# Lecture Notes: Reading an Antibody Interface One Swap at a Time

The target is an FMN-binding negative transcriptional regulator from the Sphingomonadaceae, and the sequence shown may be only one domain of it. The binder is an antibody Fv, with chains VH and VL. Residues are numbered sequentially along each chain as printed.

Target sequence: MADLFERFEPVDARDFIAEYPLAWLLATGGQANEAAQLPLLGEYGADDDLVSLLGHIPRRHPLVPALEARPAGLVLFQGPQAYISPNQAGIRNWAPTWNFMQLSIEVEIEFLPGTTGAALSALVHQMEKRRPNPWNAGELGDRYDVLEQRVIAFRAQVKRLVGRFKLGQDEQPDVRASIIRSLDDRPLASWMRRFEDRDGGVS

Starting design: VH: EVQLVQSGAEVKKPGESLRISCKGSGYTSTFYLDSWVRQMPGKGLEWMGRILPSTGKTNYSPSFQGHVTLSADKSISTAYLQWSSLKASDTAIYYCARHDVTTPDYRESWGQGTLVTVSS VL: DIQMTQSPSSLSASVGDRVTITCRASQSIRSFLNWYQQKPGKAPKLLIYASSKLESGVPSRFSGRLSGTDFTLTISSLQPEDFATYYCQQNKQKLPTFGQGTKVEIK

Co-folded model of the target and the binder:
């Protein structure tokens, strides 16, 4: 059962990160009780494996000196989640649960002080490219210098990635269908549907 | 693999204009910074300035502000360093360096250098 | 401007010697310091970034350390190919500056 919820494809992590880019970054290498919630861009290898994450953080954040000294960190992505009632399952002798998605990523942090402007521009491009009338960071003019000075870019090199996708894979098909119909959280329902095909092993 | 190739050596007279170039190959994005570094004969390295082609933003060292202009054409992955009026003291080797933040394997690349000689 | 004061300006050493080069920043730059190697007629090559992290392909005999505003590059056992000029560079923000360089000559 534990292995069932840790089964996913590289494209699942890619799509998860793209849909839910706001993640927790924690320092883990020493005196660290420092954490921040930050938007992160995935960087992928030739086979869609996550290689690293690109982000930025306020220069005065306590994470900066902590990770400079001890660059070991943990990145936690959290996707859609919900409590699932037995009423939603359609069976009253069924144990309630939480459905959820998460990635837990051991990283090594590298700060990129000389390229913070390029990292900001890349993030803005990623967030704006599918919007009507996309905004470009160059439109800030002189204010760009002020914003760039306040933050520092970093790359989090992936050392180990663990995903947990509790999406009803262990439920009977009629129970899964009942839960999907009952969910107000449509992204969670969509992810539950996405993982239905994984039980068959047919690609 | 990525590469930066600079334009060839130049021999000029004081007061003439000049533009030299630095062209990248193998780069798949425009999210990089291009920097220019001067090395006068027998001297150390001097940071001149940088350009972010994705936004057009430039930053200059105070020593070069107003004397040189940085520009770029991101559609051909090329940066330019330009003088409107060369001085004899501009005789040096000029390097370009590129830092691509979206390609971890290509953290920093340097061009081969362009020798600029300014003499009467 | 953040000034980088590099010492010595030159040194001579034998193959196998331990060599130490020092840079001092005029103000705090935290760990945002690079070390470069330049051989005659060649472009500079990045050796160490973030004061102590080796660039890919750089031999482990190179190491970097910081204490406050003082930074050191150490070559633990000098090799013939290490004959070069070494530069520190602060890269804290948008106006990087180089030290004046240290020429390492093999005796």
């Amino acid at each position: 059962m534990a292995d069932l919820f840790e089964r996913f494809e590289p494209v699942d992590a890619r799509d998860f990160i793209a849909e839910y880019p706001l993640a927790w970054l924690l320092a883990t290498g020493g005196q660290a009780n420092e954490a921040a919630q930050l938007p992160l861009l995935g960087e992928y290898g030739a086979d869609d494996d996550l290689v690293s994450l690109l982000g930025h953080i306020p220069r005065r954040h306590p994470l900066v000196p902590a990770l400079e000294a001890r660059p070991a960190g943990l990145v936690l992505f959290q996707g859609p989640q919900a409590y699932i009632s037995p009423n939603q399952a359609g069976i009253r002798n069924w144990a309630p649960t939480w459905n959820f998605m998460q990635l837990s990523i051991e990283v090594e942090i590298e700060f990129l002080p000389g390229t913070t402007g390029a990292a900001l521009s890349a993030l803005v491009h990623q967030m704006e490219k599918r919007r009507p009338n996309p905004w470009n960071a160059g439109e800030l003019g002189d204010r760009y210098d002020v914003l760039e000075q306040r933050v520092i870019a970093f790359r989090a090199q992936v050392k180990r990635l663990v995903g947990r996708f509790k999406l009803g894979q262990d439920e009977q098909p009629d129970v899964r269908a009942s839960i999907i119909r009952s969910l107000d959280d449509r992204p969670l329902a969509s992810w539950m549907r996405r993982f239905e095909d994984r039980d068959g092993g047919v690609s | 693999e990525v590469q930066l190739v600079q334009s060839g050596a130049e021999v000029k007279k004081p007061g003439e204009s000049l533009r030299i170039s630095c062209k990248g190959s193998g780069y798949t994005s425009t999210f990089y910074l291009d920097s220019w570094v001067r090395q006068m004969p027998g001297k150390g390295l001097e940071w001149m300035g940088r350009i972010l082609p994705s936004t057009g933003k430039t930053n200059y060292s105070p020593s070069f502000q107003g004397h040189v202009t940085l520009s770029a054409d991101k559609s051909i992955s090329t940066a330019y360093l330009q003088w409107s009026s060369l001085k004899a003291s501009d005789t040096a080797i000029y390097y370009c360096a590129r830092h691509d933040v979206t390609t971890p394997d290509y953290r920093e690349s340097w061009g081969q250098g362009t020798l600029v000689t300014v003499s009467s | 401007d953040i000034q980088m004061t590099q010492s010595p300006s030159s040194l001579s050493a034998s193959v196998g010697d331990r060599v130490t080069i020092t840079c001092r920043a005029s103000q705090s730059i935290r760990s945002f310091l690079n070390w470069y190697q330049q051989k005659p007629g060649k472009a500079p090559k990045l050796l160490i970034y973030a004061s102590s992290k080796l660039e890919s392909g750089v031999p482990s005999r190179f190491s970097g350390r910081l204490s406050g505003t003082d930074f050191t590059l150490t070559i633990s056992s000098l090799q013939p190919e290490d004959f070069a000029t070494y530069y520190c560079q602060q890269n804290k923000q948008k106006l990087p500056t180089f030290g004046q360089g240290t020429k390492v000559e093999i005796k």

The starting Fv sits across a target surface made of helices and strands. In VH, F31 packs on S121, A122 and H125, L33 on T115, L52 on G117, A118 and Y144, and T55 on A137 and G138. Around them lie charged pairs: VH R50 with target E148, VH K57 with D142 and D145, and VH R107 with E110. In VL, F32 rests on E68, F111, P113 and I152, R30 pairs with E68, and K94 pairs with D145.

The structures are computed, and so is every effect on binding, read from how a structure prediction model rates the interface; nothing here was measured. Each round tests one swap on the reference, the best design so far. Try guessing each outcome before reading on.

## Round 1: VH R50K

R50 is in CDR-H2, where its positive charge forms a salt bridge with target E148. The swap puts in lysine, another positively charged side chain.

By the model's reckoning, the R50K variant is about as good a binder as the reference, which stays unchanged. K50 keeps the salt bridge with E148, though VH L33 loses its packing on T115. Retained charge probably explains the similar result.

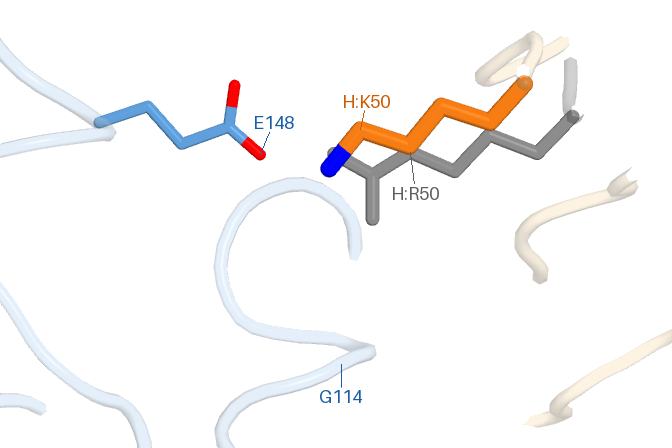
VH R50K beside target residues G114 and E148, with the old side chain gray, the new one orange and the target blue. The close-ups each come from a single predicted structure, whose polar contacts are dashed; the text follows the consensus of the predictions, so the two can differ.

## Round 2: VH Y32D

Y32 is in CDR-H1 and only grazes target A118. The swap replaces a large aromatic side chain with a small, negatively charged one.

Judged against the reference, the Y32D variant's predicted hold on the target is far looser, so the swap is dropped. The model gives no pose it trusts, so there are no new contacts to interpret. One possible reason is that a charge is poorly placed beside a nonpolar alanine.

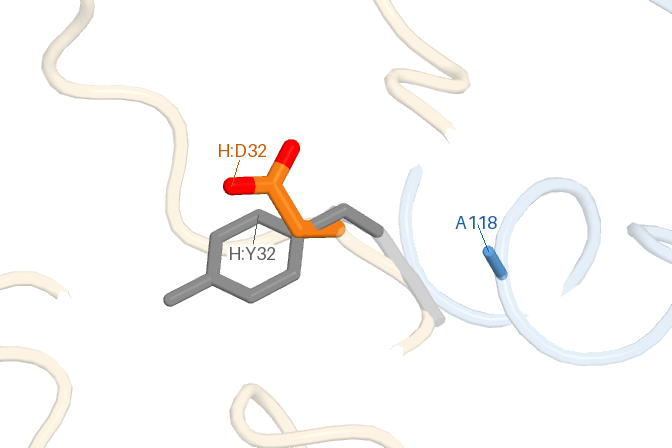
VH Y32D beside target residue A118.

## Round 3: VL F32L

F32 is in CDR-L1, its ring against target E68, F111, P113 and I152. Leucine is also nonpolar, but smaller and without a ring.

Predicted affinity following F32L, with the reference as the comparison, decreases sharply, and F32 stays. Again the model settles on no reliable pose. The missing aromatic ring is a plausible cause, but without a trusted pose the contacts can't confirm it.

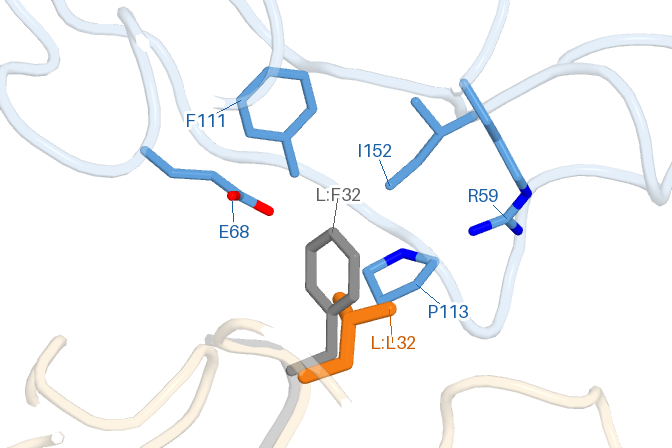
VL F32L, laid onto the earlier design's pose, with target residues R59, E68, F111, P113 and I152.

## Round 4: VL F32Y

The same position is tested again, starting from the same four contacts. Tyrosine keeps the ring and adds a hydroxyl group.

By the model's reckoning, the F32Y variant is roughly as good a binder as the reference, which is kept. Y32 still packs on P113 and I152 and now hydrogen-bonds to E68, while packing on F111 is lost. Elsewhere, VH K57 loses its salt bridge with D142. The retained ring likely matters most, as the leucine variant lacked it.

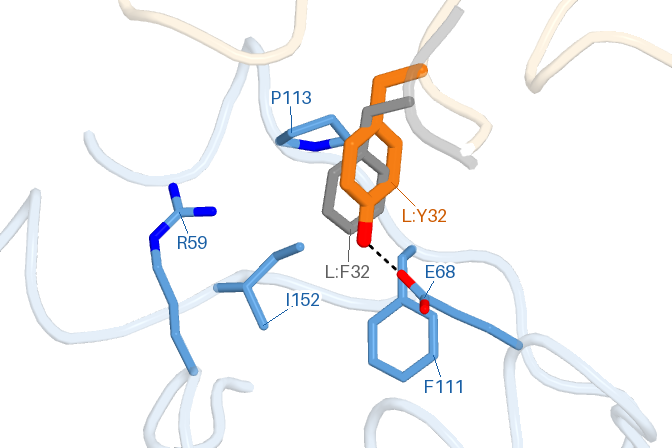
VL F32Y with target residues R59, E68, F111, P113 and I152.

## Round 5: VH T55I

T55 is in CDR-H2 and packs on target A137 and G138. Isoleucine is larger and fully nonpolar.

Judged against the reference, the T55I variant's predicted hold on the target is firmer. T55I is carried forward, and this variant becomes the new reference. I55 keeps both old contacts and adds N136 and Y144. VH L33 also gains A118, while VH L52 loses Y144. The likely reason is the larger nonpolar surface at position 55.

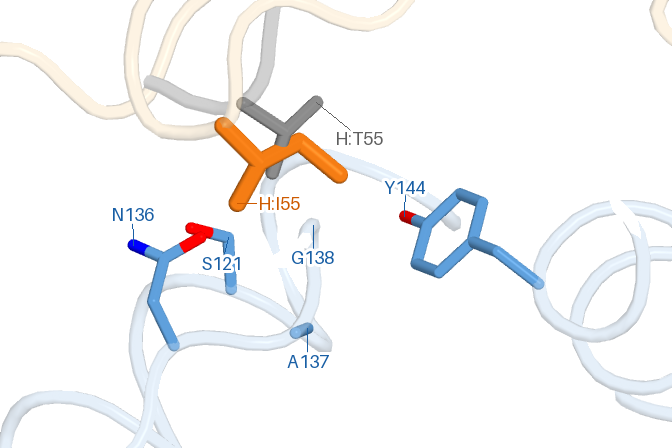
VH T55I with target residues S121, N136, A137, G138 and Y144.

## Round 6: VH R107S

R107 is in CDR-H3 and forms a salt bridge with target E110. Serine is short and uncharged.

Predicted affinity following R107S, compared with the reference, decreases plainly, and R107 is retained. S107 makes no steady contact with the target. Nearby, the backbone of VH T103 now hydrogen-bonds to R155, and VH P104 packs on V51 and forms a backbone hydrogen bond to Q157. These gains evidently don't compensate; loss of the charge pair with E110 is the simplest inference.

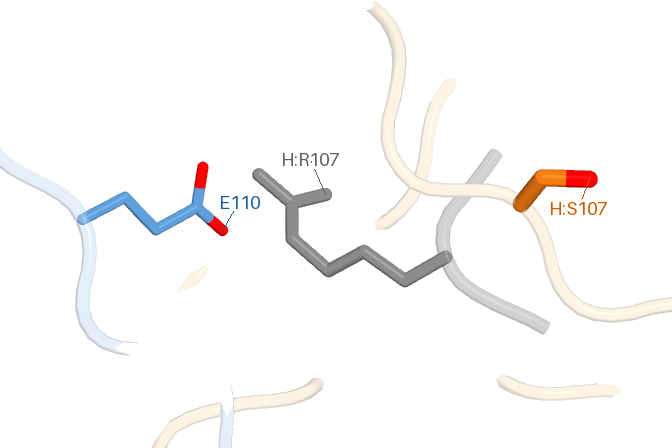
VH R107S beside target residue E110.

## Round 7: VH R50P

Back at position 50, the reference arginine still pairs with target E148. Proline has no charge to offer.

By the model's reckoning, the R50P variant is a far weaker binder than the reference, so R50 stays. P50 has no steady target contact, and VH L33 loses its packing on both T115 and A118. Losing the positive charge opposite E148 probably contributes, in line with lysine's ability to stand in for arginine.

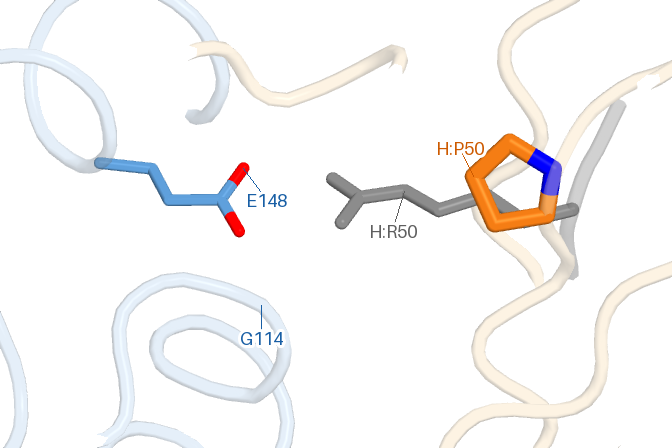
VH R50P beside target residues G114 and E148.

## Round 8: VL F32N

In the current reference, F32 packs on target P113 and I152. Asparagine is smaller, polar and not aromatic.

Judged against the reference, the F32N variant's predicted hold on the target is looser, and F32 is kept. N32 still packs on P113 but no longer on I152. The side chain of VH R50 gains a hydrogen bond to the backbone of G114. As with leucine, the missing ring is a reasonable explanation.

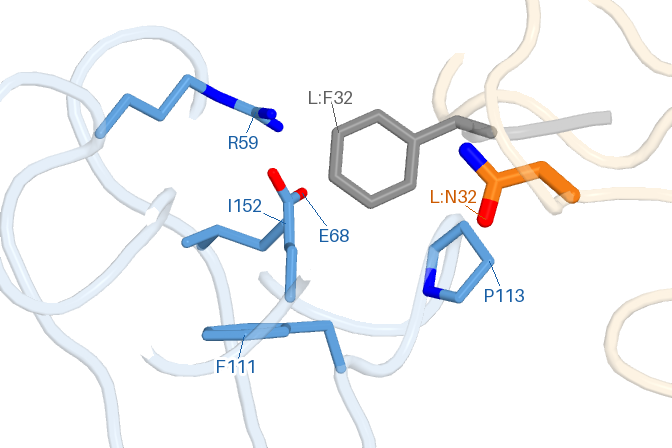
VL F32N with target residues R59, E68, F111, P113 and I152.

## Round 9: VH L52F

L52 is in CDR-H2 and packs on target G117 and A118, two very small residues. Phenylalanine is also nonpolar, but bulkier.

Predicted affinity following L52F, set against the reference, falls steeply, so leucine remains. The model produces no trustworthy pose. The ring may simply be too large for this spot, although no contacts are available to test that idea.

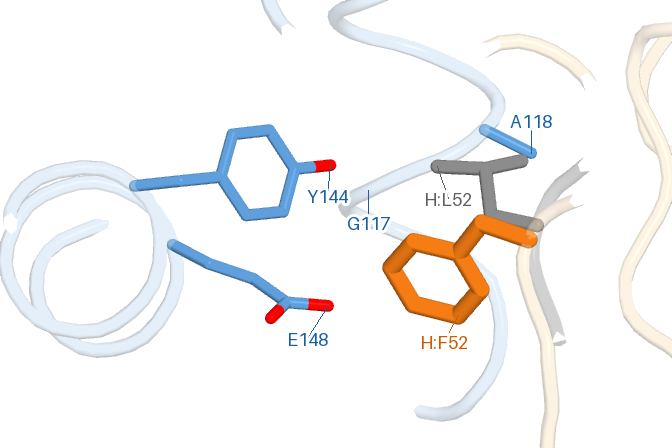
VH L52F with target residues G117, A118, Y144 and E148.

## Round 10: VL N91S

N91 is in CDR-L3 and lies at the edge of contact with target P113 and G114. Serine is polar too, but smaller.

By the model's reckoning, the N91S variant is about as good a binder as the reference, which doesn't change. S91 has the same marginal contacts. Elsewhere, VH L52 gains Y144, while VH K57 loses Y144 and VH V101 loses A119. A side chain that touches so little probably has little to lose.

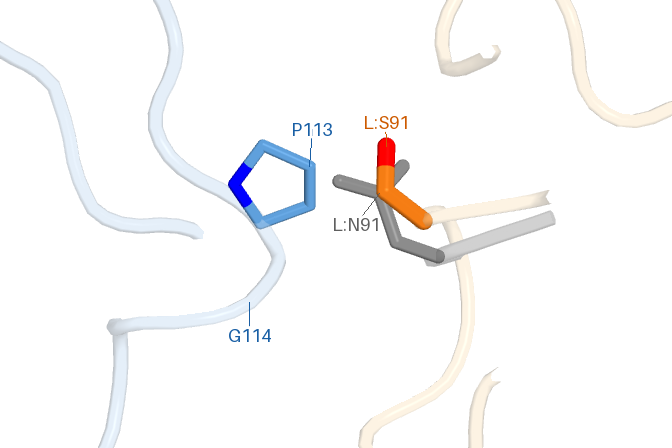
VL N91S beside target residues P113 and G114.

## Round 11: VL K94F

K94 is in CDR-L3 and forms a salt bridge with target D145. Phenylalanine gives up the charge for a broad aromatic ring.

Judged against the reference, the K94F variant's predicted hold on the target is firmer. K94F joins T55I in the new reference. F94 packs on D145, E148 and Q149. VH L52 gains Y144, VL N91 gains P113, and VH H99 moves from T115 to G114, while the backbone of VH S54 loses its hydrogen bond to N136. The ring's wider contact seems to outweigh the lost salt bridge.

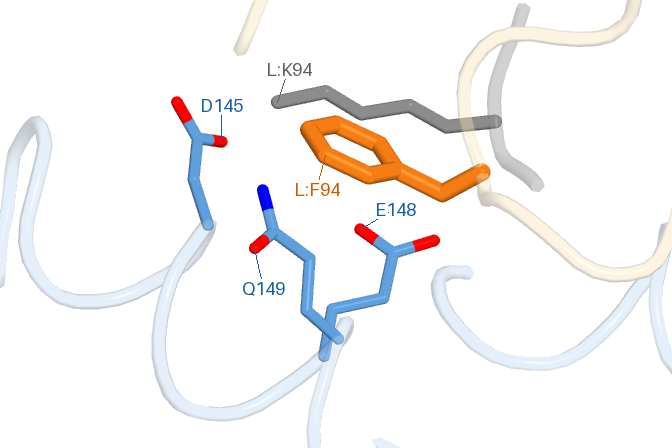
VL K94F with target residues D145, E148 and Q149.

## Round 12: VH D100R

D100 is in CDR-H3 and only skims target T115. The swap reverses its charge and lengthens the side chain.

Predicted affinity following D100R, relative to the reference, drops sharply, and D100 stays. Yet R100 packs on E110, forms a salt bridge with it and makes a backbone hydrogen bond to T115. VH Y32 also gains A118, and the backbone of VH S54 regains N136. Against this, VH F31 loses S121, A122 and H125. That loss may outweigh the new charge pair.

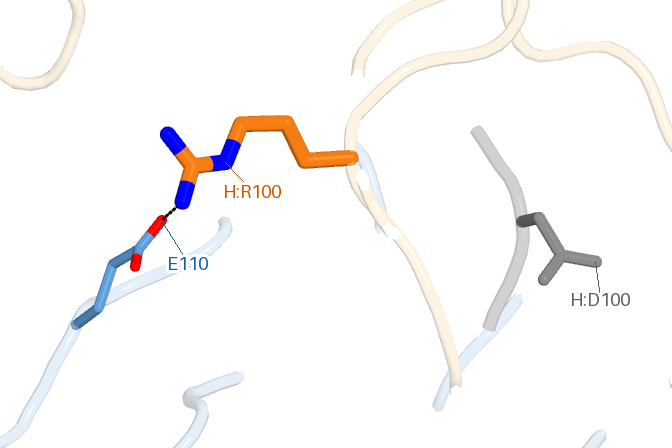
VH D100R beside target residue E110, with the old binder laid onto the new pose.

## Round 13: VH R50Y

Position 50 returns, with arginine still bridging to target E148. Tyrosine is large and polar but uncharged.

By the model's reckoning, the R50Y variant is a weaker binder than the reference, so R50 remains. Y50 hydrogen-bonds to E148. VL R30 gains packing on E68 and VL F32 on F111, but VH L33 loses A118 and VL F94 loses D145. A hydrogen bond without a full positive charge appears to be an incomplete substitute here.

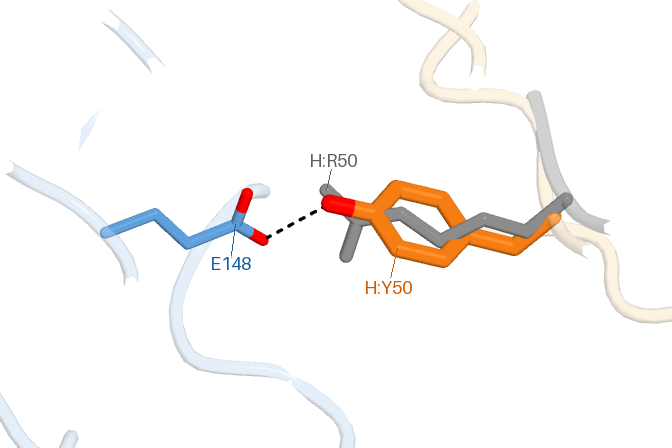
VH R50Y beside target residue E148.

## Round 14: VH F31Y

F31 is in CDR-H1 and packs on target S121, A122 and H125. Tyrosine has nearly the same shape, plus a hydroxyl group.

Judged against the reference, the F31Y variant's predicted hold on the target is looser, and F31 is kept. Y31 packs on the same three residues, and VH H99 merely moves from G114 back to T115. The contacts don't explain the decline; a cost from the added polar group is only a guess.

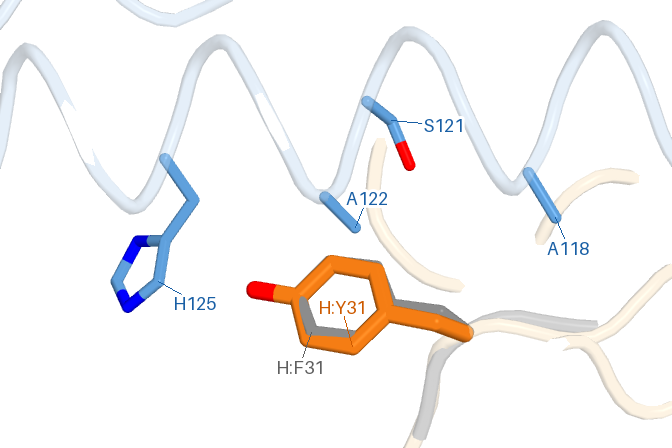
VH F31Y with target residues A118, S121, A122 and H125.

## Round 15: VH L52G

L52 now packs on target G117, A118 and Y144. Glycine removes the side chain altogether.

Predicted affinity following L52G, with the reference as the comparison, decreases greatly, so L52 stays. G52 has no steady contact. VH L33 also loses A118, VH S54 its hydrogen bond to S121, and VL R30 its packing on P65. The likely cause is the loss of leucine's nonpolar surface.

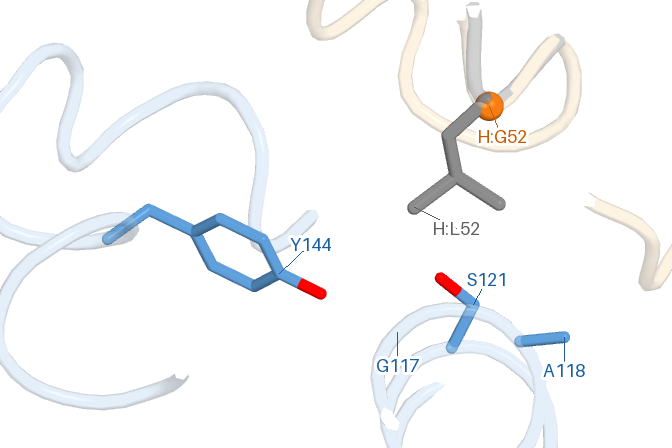
VH L52G with target residues G117, A118, S121 and Y144.

## Round 16: VH Y106A

Y106 is in CDR-H3 and packs on target E110. Alanine leaves only a small nonpolar stub.

By the model's reckoning, the Y106A variant is about as good a binder as the reference, which stands. A106 makes no steady contact, and VH H99 shifts from G114 to T115. The tyrosine's packing on E110 therefore seems to contribute little.

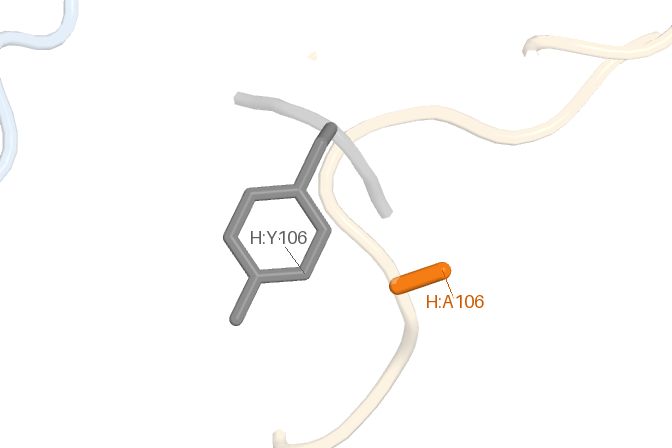
VH Y106A, with the old binder laid onto the new pose and no target residue close enough to be drawn.

## The final design

The best design is the starting Fv with VH T55I and VL K94F. It is predicted to bind far better than the start, and the model is moderately confident in its interface.

Final design: VH: EVQLVQSGAEVKKPGESLRISCKGSGYTSTFYLDSWVRQMPGKGLEWMGRILPSIGKTNYSPSFQGHVTLSADKSISTAYLQWSSLKASDTAIYYCARHDVTTPDYRESWGQGTLVTVSS VL: DIQMTQSPSSLSASVGDRVTITCRASQSIRSFLNWYQQKPGKAPKLLIYASSKLESGVPSRFSGRLSGTDFTLTISSLQPEDFATYYCQQNKQFLPTFGQGTKVEIK

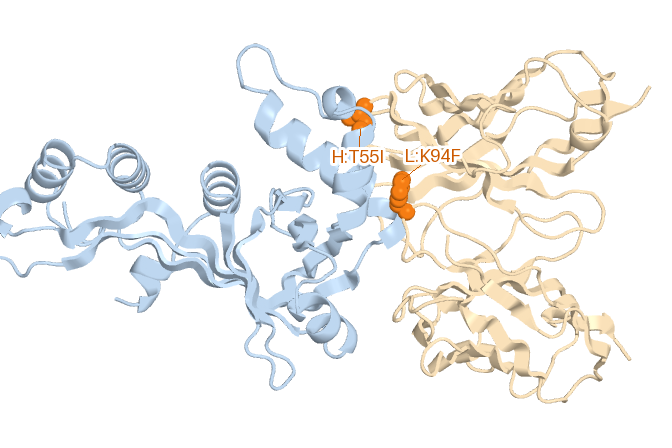
The whole final complex, with the target pale blue, the binder pale orange and the side chains that differ from the start as orange spheres.

## What this target wants from a binder

The predictions favor a nonpolar core from VH. Position 52 wants leucine against G117, A118 and Y144, since both phenylalanine and glycine do far worse. Position 55 favors isoleucine over threonine, and position 31 favors phenylalanine over tyrosine, for reasons the contacts don't show.

Position 50 should carry a positive charge facing E148: arginine and lysine score alike, tyrosine is weaker and proline far weaker. In VL, position 32 needs an aromatic ring near P113 and I152, and position 94 favors phenylalanine over lysine beside D145, E148 and Q149.

The predictions advise against aspartate at VH 32 and arginine at VH 100, even though the latter gains a salt bridge. Arginine at VH 107 also looks worth keeping, with some doubt: its pairing with E110 doesn't appear in the final interface. VL 91 and VH 106 tolerate the smaller side chains tried. The broader lesson is to judge a swap by the whole interface, not by one added contact.